The target was a DUF4143 domain-containing protein from Bacteria, and the binder was a nanobody, a single antibody domain that meets its target mainly through three loops, CDR1 to CDR3. Residues are numbered sequentially along each chain, not by an antibody scheme.

The target sequence was: MQWLYDAGIVNFCHCLTKPELPLEDNADNARFKVYMRDTGLLMAMLEDGAQRDVVVNKDLGIYKGAIYENIVGDMFAKQGKRLYYFEKNSRLEMDFFIRYHDMATAVEVKASANRQAKSMRSLIENYGVRHGIKLSPGNVGTIGGTVEVLPLWMAMFL

The starting nanobody was: QVQLQESGGGLVQPGGSLRLSCAASGLIFSLYLMSWYRQAPGKERELVATTLTGIDVTQYADSVKGRFTISRDNAKNTVSLQMNSLKPEDTAVYYCNLRRLGFSDGYGYWGQGTQVTVSS

The predicted pose of the binder on its target:
């Protein structure tokens, strides 16, 4: 696995065993997501397979979600951040966790799929998470409070 | 549901060759990281070889580099491991593992394994 990361081809996003600081001490190195570092290459690879699937009968929203997550992951990685996510029992999944203002901050990348809508609330209510950010593909924002809504491009400044 | 089926294991003499295959089914997403792992009795499961579908990128454990070659058939969603110059220390159950790019697949999808035995 290290070669693909060292060659600058992929970013790995490791699963946290618990959503707490320091994030690196809570990472499971065997549980990870893989993102491409080159979104143009990702789009070309998706178009070869996804165009056939979309023509037949597939929901394009799944592919858009994967692209947006990949873009956000690359934005975080370019800042020198290591990538973390959290998943529990396949019923709770949070796309990223970052250290933000000395808090373990849940980061949800909003997409057309709604299966993650309950995860932010559960993390705050049941896992001691004190801050969350929802990144939206639109140019919208709600700043302040426990859960903030920011545009996707704001990932570069978090 | 993604399912993996390994084949090609068996008994072989030292210096011999085997070719393992892993066929993936139930995929609607064509971009994935495909890996071969092995586990000898009483040892931890170890990464042997990996490839990223859609580009020609491969990685090998130092212990098998130059002897093993991973390859793929995109049309059949099949990944193979050509194992040459086999040694007794290559004896293990070999597993294929698949992770979809951009998805939370936990530890990934695993096949049931295929036994490789290198013995005189």
């Amino acid at each position: 696995m290290q070669w693909l990361y060292d060659a600058g081809i992929v970013n790995f996003c490791h699963c946290l065993t618990k959503p707490e600081l320091p994030l690196e001490d809570n990472a499971d190195n065997a549980r990870f997501k893989v993102y491409m570092r080159d979104t143009g290459l990702l789009m070309a690879m998706l178009e070869d397979g996804a165009q056939r699937d979309v023509v037949v009968n597939k929901d394009l929203g799944i592919y858009k979600g994967a692209i947006y997550e990949n873009i956000v992951g690359d934005m975080f990685a370019k800042q020198g951040k290591r990538l973390y996510y959290f998943e529990k029992n396949s019923r709770l999944e949070m796309d990223f966790f970052i250290r933000y203002h000395d808090m373990a901050t849940a980061v949800e990348v909003k997409a057309s799929a709604n299966r993650q809508a309950k995860s932010m609330r559960s993390l705050i209510e049941n896992y001691g998470v004190r801050h969350g950010i929802k990144l939206s593909p639109g140019n919208v924002g709600t700043i302040g409070g426990t859960v903030e809504v920011l545009p996707l491009w704001m990932a570069m400044f978090l | 549901q993604v399912q993996l089926q390994e084949s090609g294991g068996g008994l072989v003499q030292p210096g011999g060759s085997l070719r393992l295959s892993c066929a993936a089914s139930g995929l609607i997403f064509s971009l994935y990281l495909m890996s071969w792992y092995r586990q000898a009795p009483g040892k931890e499961r170890e990464l042997v070889a990996t490839t990223l579908t859609g580009i020609d990128v491969t990685q090998y454990a130092d212990s098998v580099k130059g002897r093993f070659t991973i390859s793929r058939d995109n049309a059949k969603n099949t990944v193979s491991l050509q194992m040459n110059s086999l040694k007794p220390e290559d004896t293990a159950v070999y597993y294929c593992n698949l992770r979809r790019l951009g998805f939370s697949d936990g530890y990934g999808y695993w096949g049931q394994g295929t036994q490789v035995t290198v013995s005189s």

In the starting model, CDR3 lay along the target strand running from Arg31 to Met36. The backbone of the binder's Gly102 hydrogen-bonded to the backbone of the target's Val34, and the side chain of binder Arg99 hydrogen-bonded to the backbone of Ala30 and Phe32. Binder Ser104 reached the neighboring strand, where it touched Lys33 and Tyr85 and hydrogen-bonded to Glu87. Binder Leu101 covered Met36, and Phe103 met Ile62 on a helix. CDR1 and CDR2 added mostly greasy contacts, including Leu31 against Met45 and Leu46, Ile55 against Leu41 and Met45, and Gln59 against Trp3. Structures and binding effects alike were computed, not measured, and they could be wrong. Each candidate was compared with the parent, the best design so far.

The first candidate carried two CDR3 mutations, R99Y and S104N. The paired substitution was predicted to reduce affinity for the target, so the parent was kept. In the parent, Arg99 held the backbone of Ala30 and Phe32, while Ser104 hydrogen-bonded to Glu87. The candidate gave no reliable model of the complex, so its new contacts cannot be described. Both replacements changed side-chain size at positions that made polar contacts, which may have mattered, but the two effects cannot be separated.

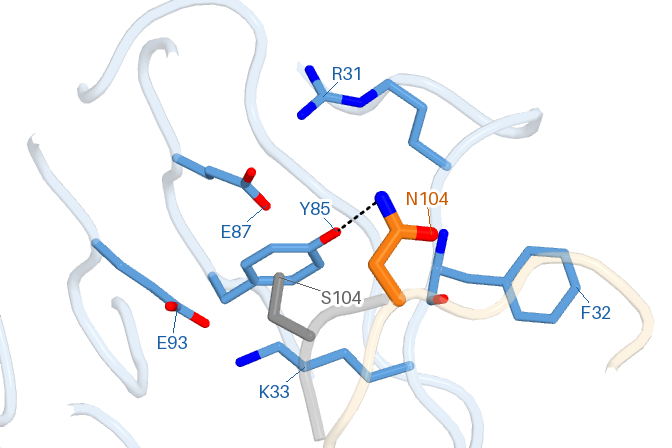
S104N in CDR3, with the old side chain in gray, the new one in orange and target residues including Lys33, Tyr85 and Glu87 in blue. Dashes in these pictures mark polar contacts in a single prediction; the text counts only contacts that most of the models share.

The second candidate combined L31G in CDR1 with Y107H near the end of CDR3. Its affinity was predicted to sink below that of the parent, which stayed in place. Leu31 had rested on Met45 and Leu46, and Tyr107 had hydrogen-bonded to Asp28 while touching Ala30 and Arg31. Again the model of the complex was too uncertain to show what replaced these contacts. Glycine has no side chain with which to fill a greasy patch, a plausible part of the loss, though the share due to histidine is unknown.

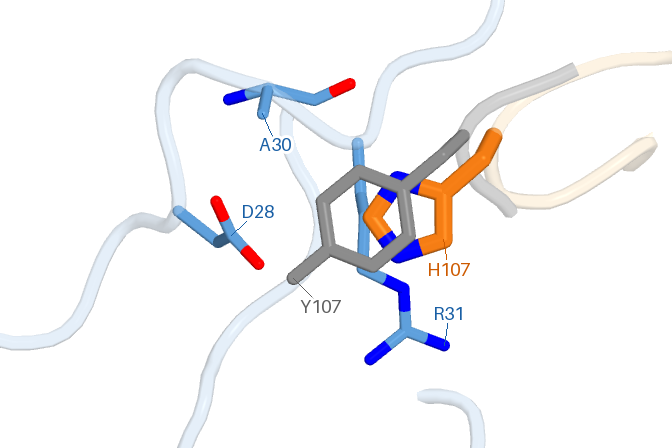
Y107H in CDR3, near Asp28, Ala30 and Arg31 of the target.

The third candidate changed one CDR3 residue, S104V. For binding to the target, the mutation was predicted to be strongly harmful, and it was not carried forward. Ser104 had touched Lys33 and Tyr85 and hydrogen-bonded to Glu87. No dependable placement was obtained for the valine. Its side chain cannot form hydrogen bonds, so the loss of the polar link to Glu87 probably contributed. Here the mutation stood alone, and the predicted loss belongs to it.

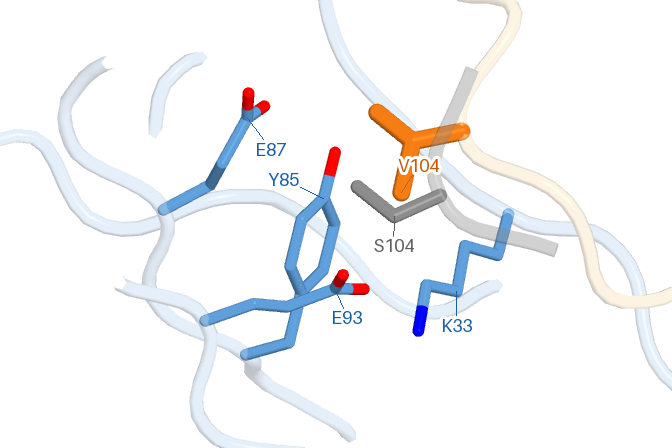
S104V in CDR3, near Lys33, Tyr85 and Glu87 of the target.

The fourth candidate carried L101I and G106R, both in CDR3. The paired substitution was predicted to enhance affinity for the target, and the candidate became the new parent. Residue 101 kept its contact with Met36 and added Val34. At position 106, glycine had only grazed the target, whereas arginine lay against Glu87 and formed a salt bridge with it. Elsewhere, binder Arg100 gained a hydrogen bond to Tyr63, and Phe29 lost its contact with that residue. The new pairing of opposite charges offers a likely reason for the gain, although L101I was not tested separately.

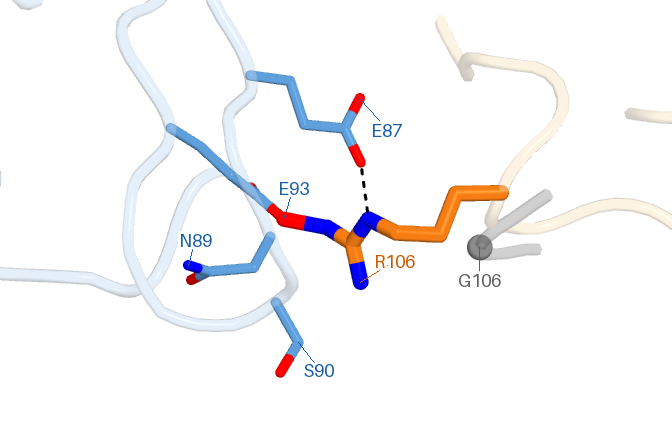
G106R in CDR3, near Glu87, Asn89, Ser90 and Glu93 of the target.

The fifth candidate combined L31V in CDR1, T58Y in CDR2, and R100F and I101F in CDR3. Its affinity was predicted to sink below that of the parent, which was retained. Valine at 31 kept Met45 but lost Met36. Position 58 remained marginal, shifting from the edge of Leu4 to that of Trp3. Phe101 held Val34 and Met36 and added Tyr35. Phe100, by contrast, had no steady target contact, where Arg100 had touched and hydrogen-bonded to Tyr63. Phenylalanine cannot replace that side-chain hydrogen bond, which may explain part of the decline.

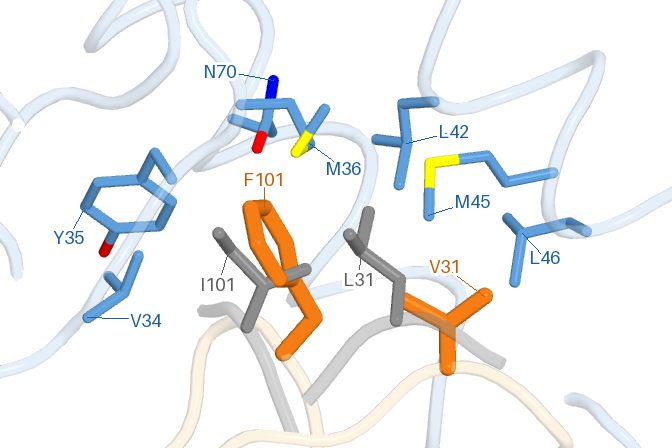
L31V and I101F, near Val34, Tyr35, Met36 and Met45 of the target.

The sixth candidate brought together F29W and L33I in CDR1, L52I in CDR2 and Y107R in CDR3. For binding to the target, the combination was predicted to be beneficial, and all four mutations passed into the new parent. Residue 29 had no steady contact before or after the change, and residue 33 stayed on Val34. Ile52 settled against Val10 and Val34, where Leu52 had only skimmed Val10. Tyr107 had hydrogen-bonded to Glu93; Arg107 formed a salt bridge with it. Better greasy contact at 52 and opposite charges at 107 both fit the gain, but neither was isolated. The model also placed binder Asp105 close to Glu87, two like charges side by side.

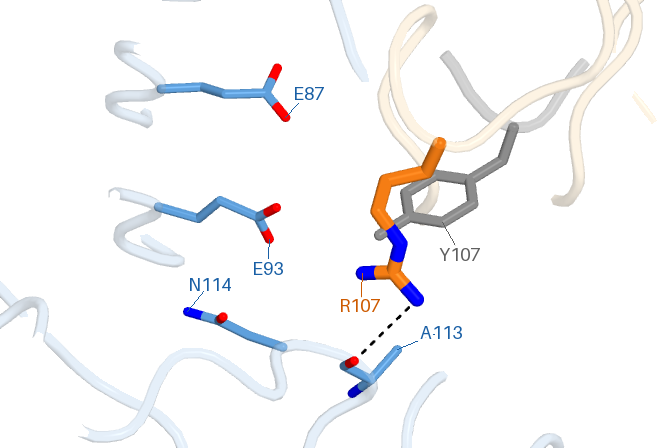
Y107R in CDR3, near Glu87, Glu93, Ala113 and Asn114 of the target.

The seventh candidate carried S104H and R106K in CDR3. The paired substitution was predicted to reduce affinity for the target, and the parent was unchanged. His104 gave up the contact with Tyr85 and the hydrogen bond to Glu87, coming only near Glu93. Lys106 kept a salt bridge with Glu87, added one with Glu93, and touched Lys33 and Tyr85 in place of Asn89 and Ser90. Other losses included Gln59 against Trp3 and the salt bridge between Asp105 and Arg31. Since Lys106 preserved its charge pairing, the lost hydrogen bond at 104 is a reasonable suspect, though not a proven one.

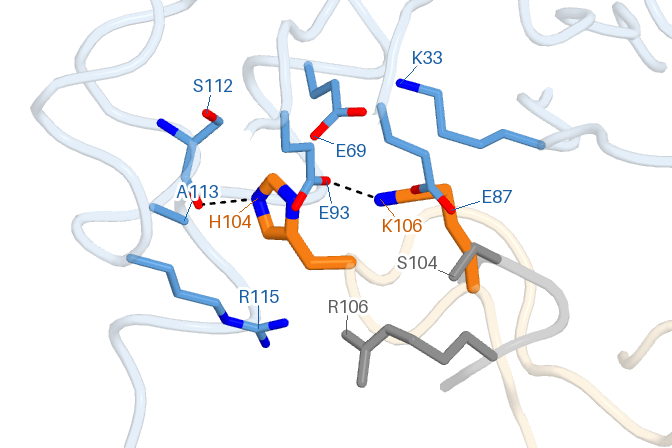
S104H and R106K in CDR3, near Lys33, Glu87 and Glu93 of the target.

The eighth candidate combined L31Q in CDR1, I55Y in CDR2, and R99I and S104N in CDR3. Its affinity was predicted to fall far below that of the parent, which remained in place. In the parent, Leu31 touched Met45, Ile55 touched Ile9 and Met36, Arg99 held the backbone of Phe32, and Ser104 held Glu87. None of the four new side chains could be placed with confidence. Isoleucine at 99 cannot supply the side-chain hydrogen bond that arginine made, one possible cause among several.

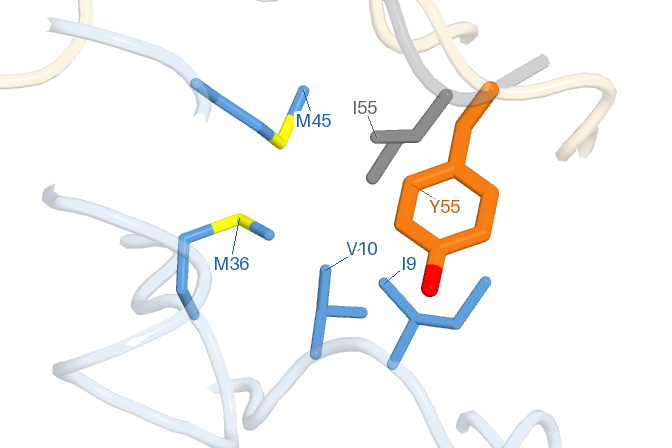
I55Y in CDR2, near Ile9, Val10, Met36 and Met45 of the target.

The ninth candidate changed a single CDR3 residue, D105P. For binding to the target, the mutation was predicted to be beneficial, and it was carried into the new parent. Asp105 had formed a salt bridge with Arg31 but also sat close to the like-charged Glu87. Pro105 kept contact with Arg31 without the salt bridge, while Arg99 lost its contact with the Phe32 side of the strand but kept its hydrogen bond to that residue's backbone. Removing a negative charge from beside Glu87 may have outweighed the lost salt bridge.

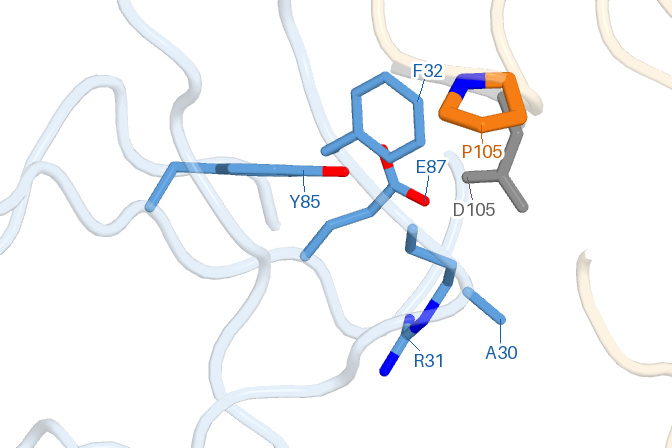
D105P in CDR3, near Arg31, Phe32 and Glu87 of the target.

The tenth candidate carried F103V in CDR3. The substitution was predicted to be roughly neutral with respect to affinity for the target, and the parent was kept. Phe103 had rested on Ile62; the smaller valine lost that contact and only brushed Phe32 and Lys33. Binder Ile55 meanwhile gained Met45. The contact with Ile62 therefore seems to have contributed little, or its loss was offset elsewhere.

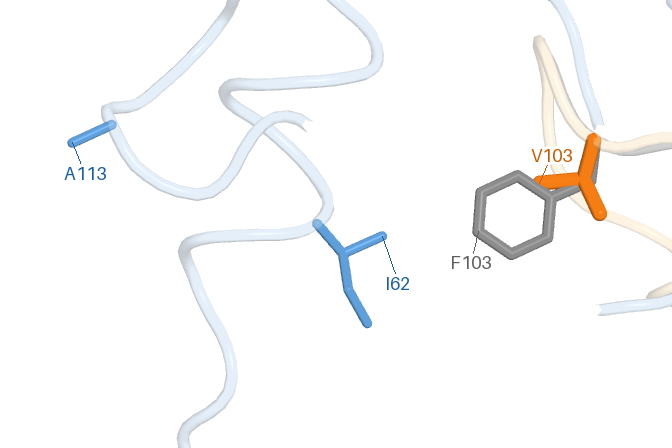
F103V in CDR3, near Ile62 and Ala113 of the target.

The eleventh candidate joined I28T in CDR1 with I101P, P105S and R107Y in CDR3. Its affinity was predicted to drop far below that of the parent, which was retained. Thr28 lost the contacts that Ile28 had made with Arg52 and Asp53. Pro101 kept Met36 and gained Met45 but lost Val34, and Ser105 left Arg31 for a slight approach to Phe32. Tyr107 did gain contact and a hydrogen bond with Glu93, and Arg99 regained contact with Phe32, but Ser104 lost Tyr85. The smaller, more polar threonine may have covered the helix less well; the contacts do not show which mutation did most harm.

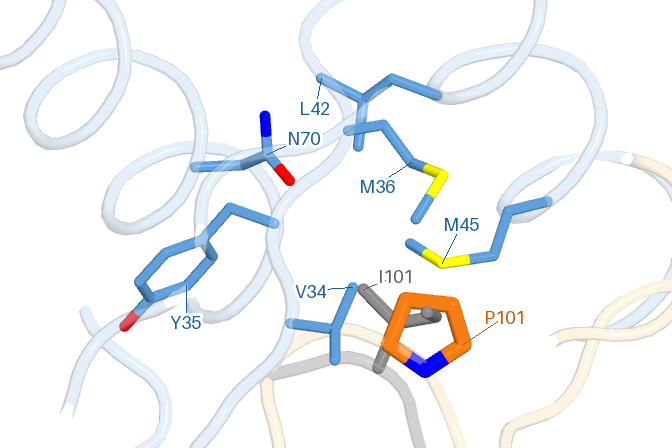
I101P in CDR3, near Val34, Met36 and Met45 of the target.

The twelfth candidate paired Q59S in CDR2 with R99K in CDR3. For binding to the target, the combination was predicted to be strongly harmful, and neither mutation was kept. Gln59 had lain against Trp3 and Phe12, and Arg99 had hydrogen-bonded to the backbone of Phe32. The candidate's complex could not be modelled reliably. Serine is shorter than glutamine and may not have reached the aromatic pair, while lysine kept the positive charge of arginine, so charge alone was apparently not enough to rescue the pair of changes.

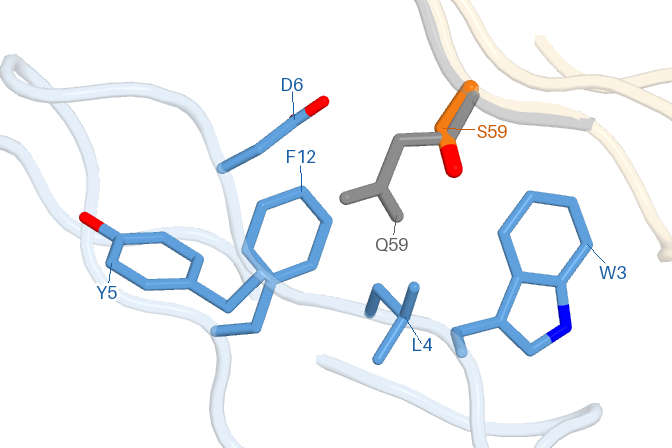
Q59S in CDR2, near Trp3 and Phe12 of the target.

The thirteenth candidate reversed a charge in CDR3 with R106E. The substitution was predicted to reduce affinity for the target, and the parent stayed as it was. Arg106 had touched Asn89 and formed a salt bridge with Glu87. Glu106 turned to Arg31 instead, forming a salt bridge there, yet it also sat near the like-charged Glu87. Ile28 lost its contact with Arg52. Repulsion from Glu87 probably cost more than the new pairing returned, and because the mutation was made alone, the predicted loss can be assigned to it.

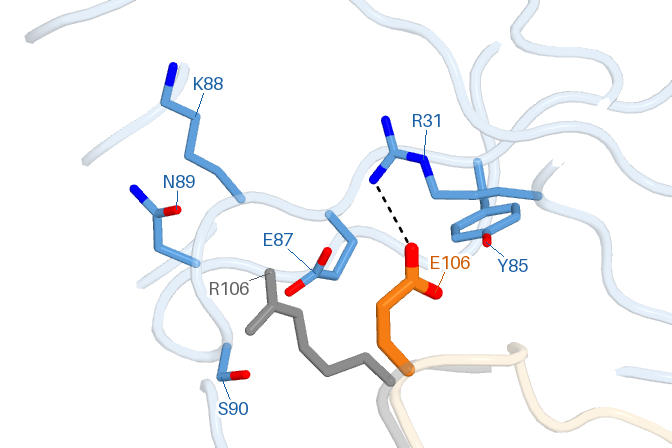
R106E in CDR3, near Arg31, Glu87 and Asn89 of the target.

The fourteenth candidate carried I101L and S104D in CDR3. Its affinity was predicted to sink below that of the parent, which was kept. Leu101 made the same contacts as Ile101, with Val34 and Met36. Asp104 kept Tyr85, added a hydrogen bond to it and formed a salt bridge with Arg31, but it lost the hydrogen bond to Glu87 and placed a like charge beside it. That repulsion is a plausible reason for the decline, although the two mutations were not separated.

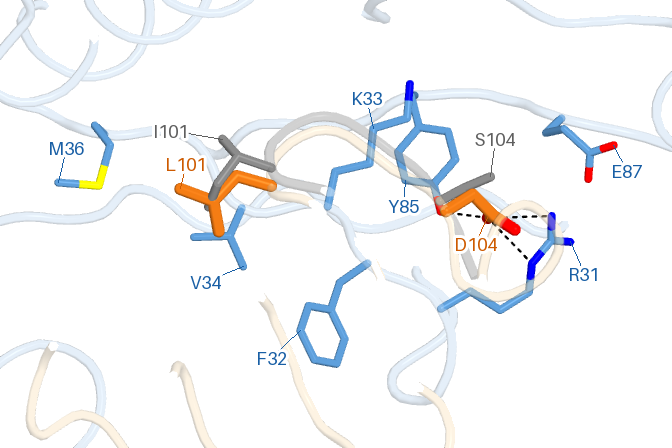
I101L and S104D in CDR3, near Arg31, Val34, Met36, Tyr85 and Glu87 of the target.

The fifteenth candidate combined T53L and G54Y in CDR2 with R99T and P105F in CDR3. For binding to the target, the set was predicted to be harmful, and the parent was retained. Leu53 found no steady contact. Tyr54 gained many, touching Leu41, Met45, Asp48 and Gln51 and hydrogen-bonding to Asp48 and the backbone of Ala44. Phe105 reached Met1 and Phe32 and formed a backbone-to-backbone hydrogen bond with the latter. The whole binder shifted, however. Thr99 touched Met1 but lost the hydrogen bond to Phe32, Ile33 lost Val34, and Tyr37 lost its hydrogen bond to the backbone of Ala30. The new contacts apparently did not repay those losses.

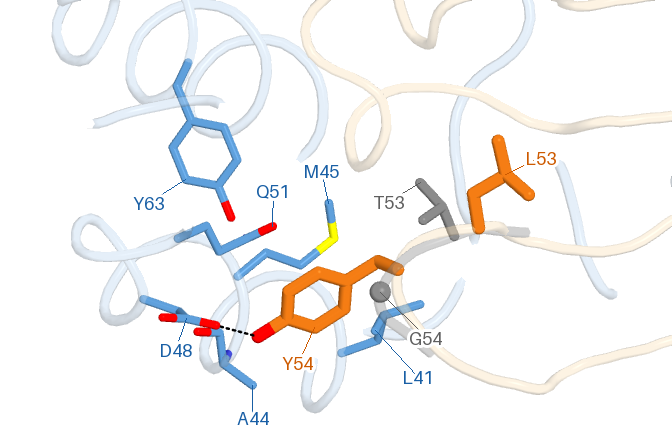
T53L and G54Y in CDR2, near Leu41, Ala44, Met45, Asp48 and Gln51 of the target.

The sixteenth candidate changed CDR1 alone, with S30I. The substitution was predicted to be about neutral with respect to affinity for the target, and it was not adopted. Ser30 had only approached Met45 and Arg52, while Ile30 settled against Asp48. A greasy side chain gains little from a charged neighbor, which fits the absence of a clear benefit.

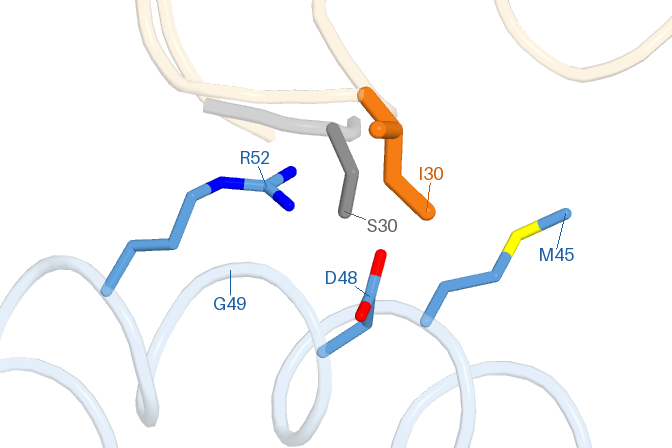
S30I in CDR1, near Met45, Asp48 and Arg52 of the target.

The seventeenth candidate replaced two neighboring arginines in CDR3, through R99L and R100F. Its affinity was predicted to fall far below that of the parent, which remained unchanged. Arg99 had hydrogen-bonded to the backbone of Phe32, and Arg100 had touched Tyr63 and formed a salt bridge with Asp53. Leu99 instead rested on Val34, and Phe100 only neared it. The binder shifted, bringing Trp29 onto Tyr63 and Ala66 but costing Tyr37 its contacts with Ala30. Two uncharged side chains could not replace the lost polar links, the likeliest reason for the large predicted loss.

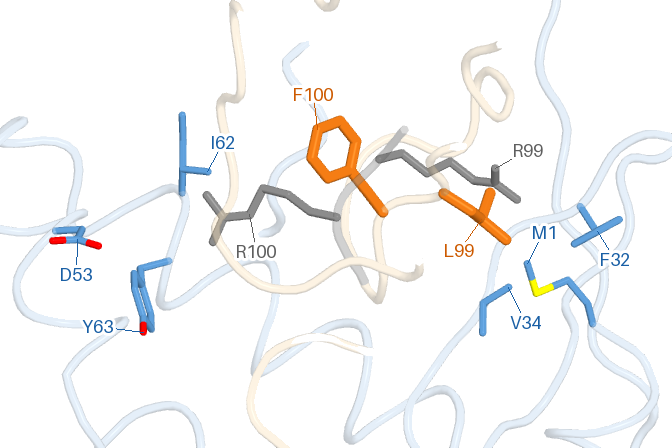
R99L and R100F in CDR3, near Phe32, Val34, Asp53 and Tyr63 of the target.

The eighteenth candidate carried T53G in CDR2. For binding to the target, the mutation was predicted to be inconsequential, and the parent was kept. Neither threonine nor glycine had a steady contact with the target, though Ile55 gained Met36. A residue that does not touch the target would be expected to matter little, as seen here.

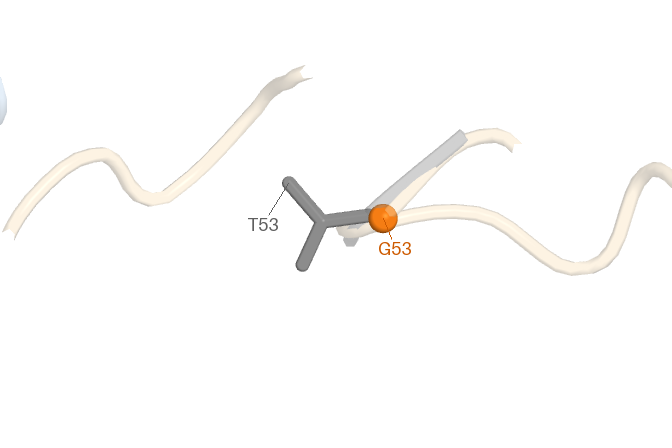
T53G in CDR2, where no target residue lies close enough to be drawn.

The best design overall was therefore the parent established with D105P. It differed from the starting nanobody by F29W, L33I, L52I, L101I, D105P, G106R and Y107R, and it was predicted to bind far better than that start.

The final nanobody was: QVQLQESGGGLVQPGGSLRLSCAASGLIWSLYIMSWYRQAPGKERELVATTITGIDVTQYADSVKGRFTISRDNAKNTVSLQMNSLKPEDTAVYYCNLRRIGFSPRRGYWGQGTQVTVSS

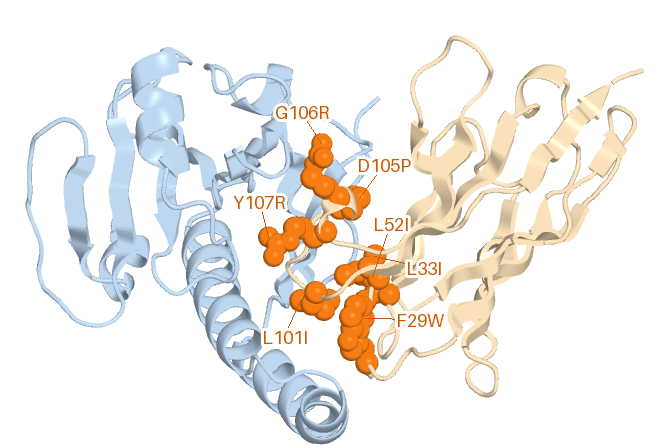
The whole final complex, with the target in pale blue, the binder in pale orange and the side chains that differ from the start as orange spheres.

Taken together, the predictions favored a CDR3 that lies along the Arg31 to Met36 strand and answers the target's acidic residues. Position 106 wanted a positive charge facing Glu87: arginine arrived in an improved pair, and glutamate alone was worse. Position 104 wanted a small side chain able to hydrogen-bond to Glu87. Valine alone was much worse there, and asparagine, histidine and aspartate all appeared in weaker combinations. Proline served better than aspartate at 105, whereas serine and phenylalanine there came only in losing sets. Arginine at 99 and 100 looked valuable for its polar links to Phe32, Asp53 and Tyr63, but every replacement was tested alongside others. Arginine at 107, facing Glu93, also seemed favorable, with the same reservation.

Around this polar core, the target offered greasy ground. Isoleucine at 33, 52 and 101 suited Val10, Val34 and Met36, although leucine at 101 made the same contacts. Ile28, Leu31, Ile55 and Gln59 are best left in place, since changes there occurred only in losing combinations. Positions 30, 53 and 103 tolerated the single changes tried and offer room for other needs. Above all, the predictions advised against placing negative charge beside Glu87, and against trading the polar anchors of CDR3 for greasy contacts elsewhere.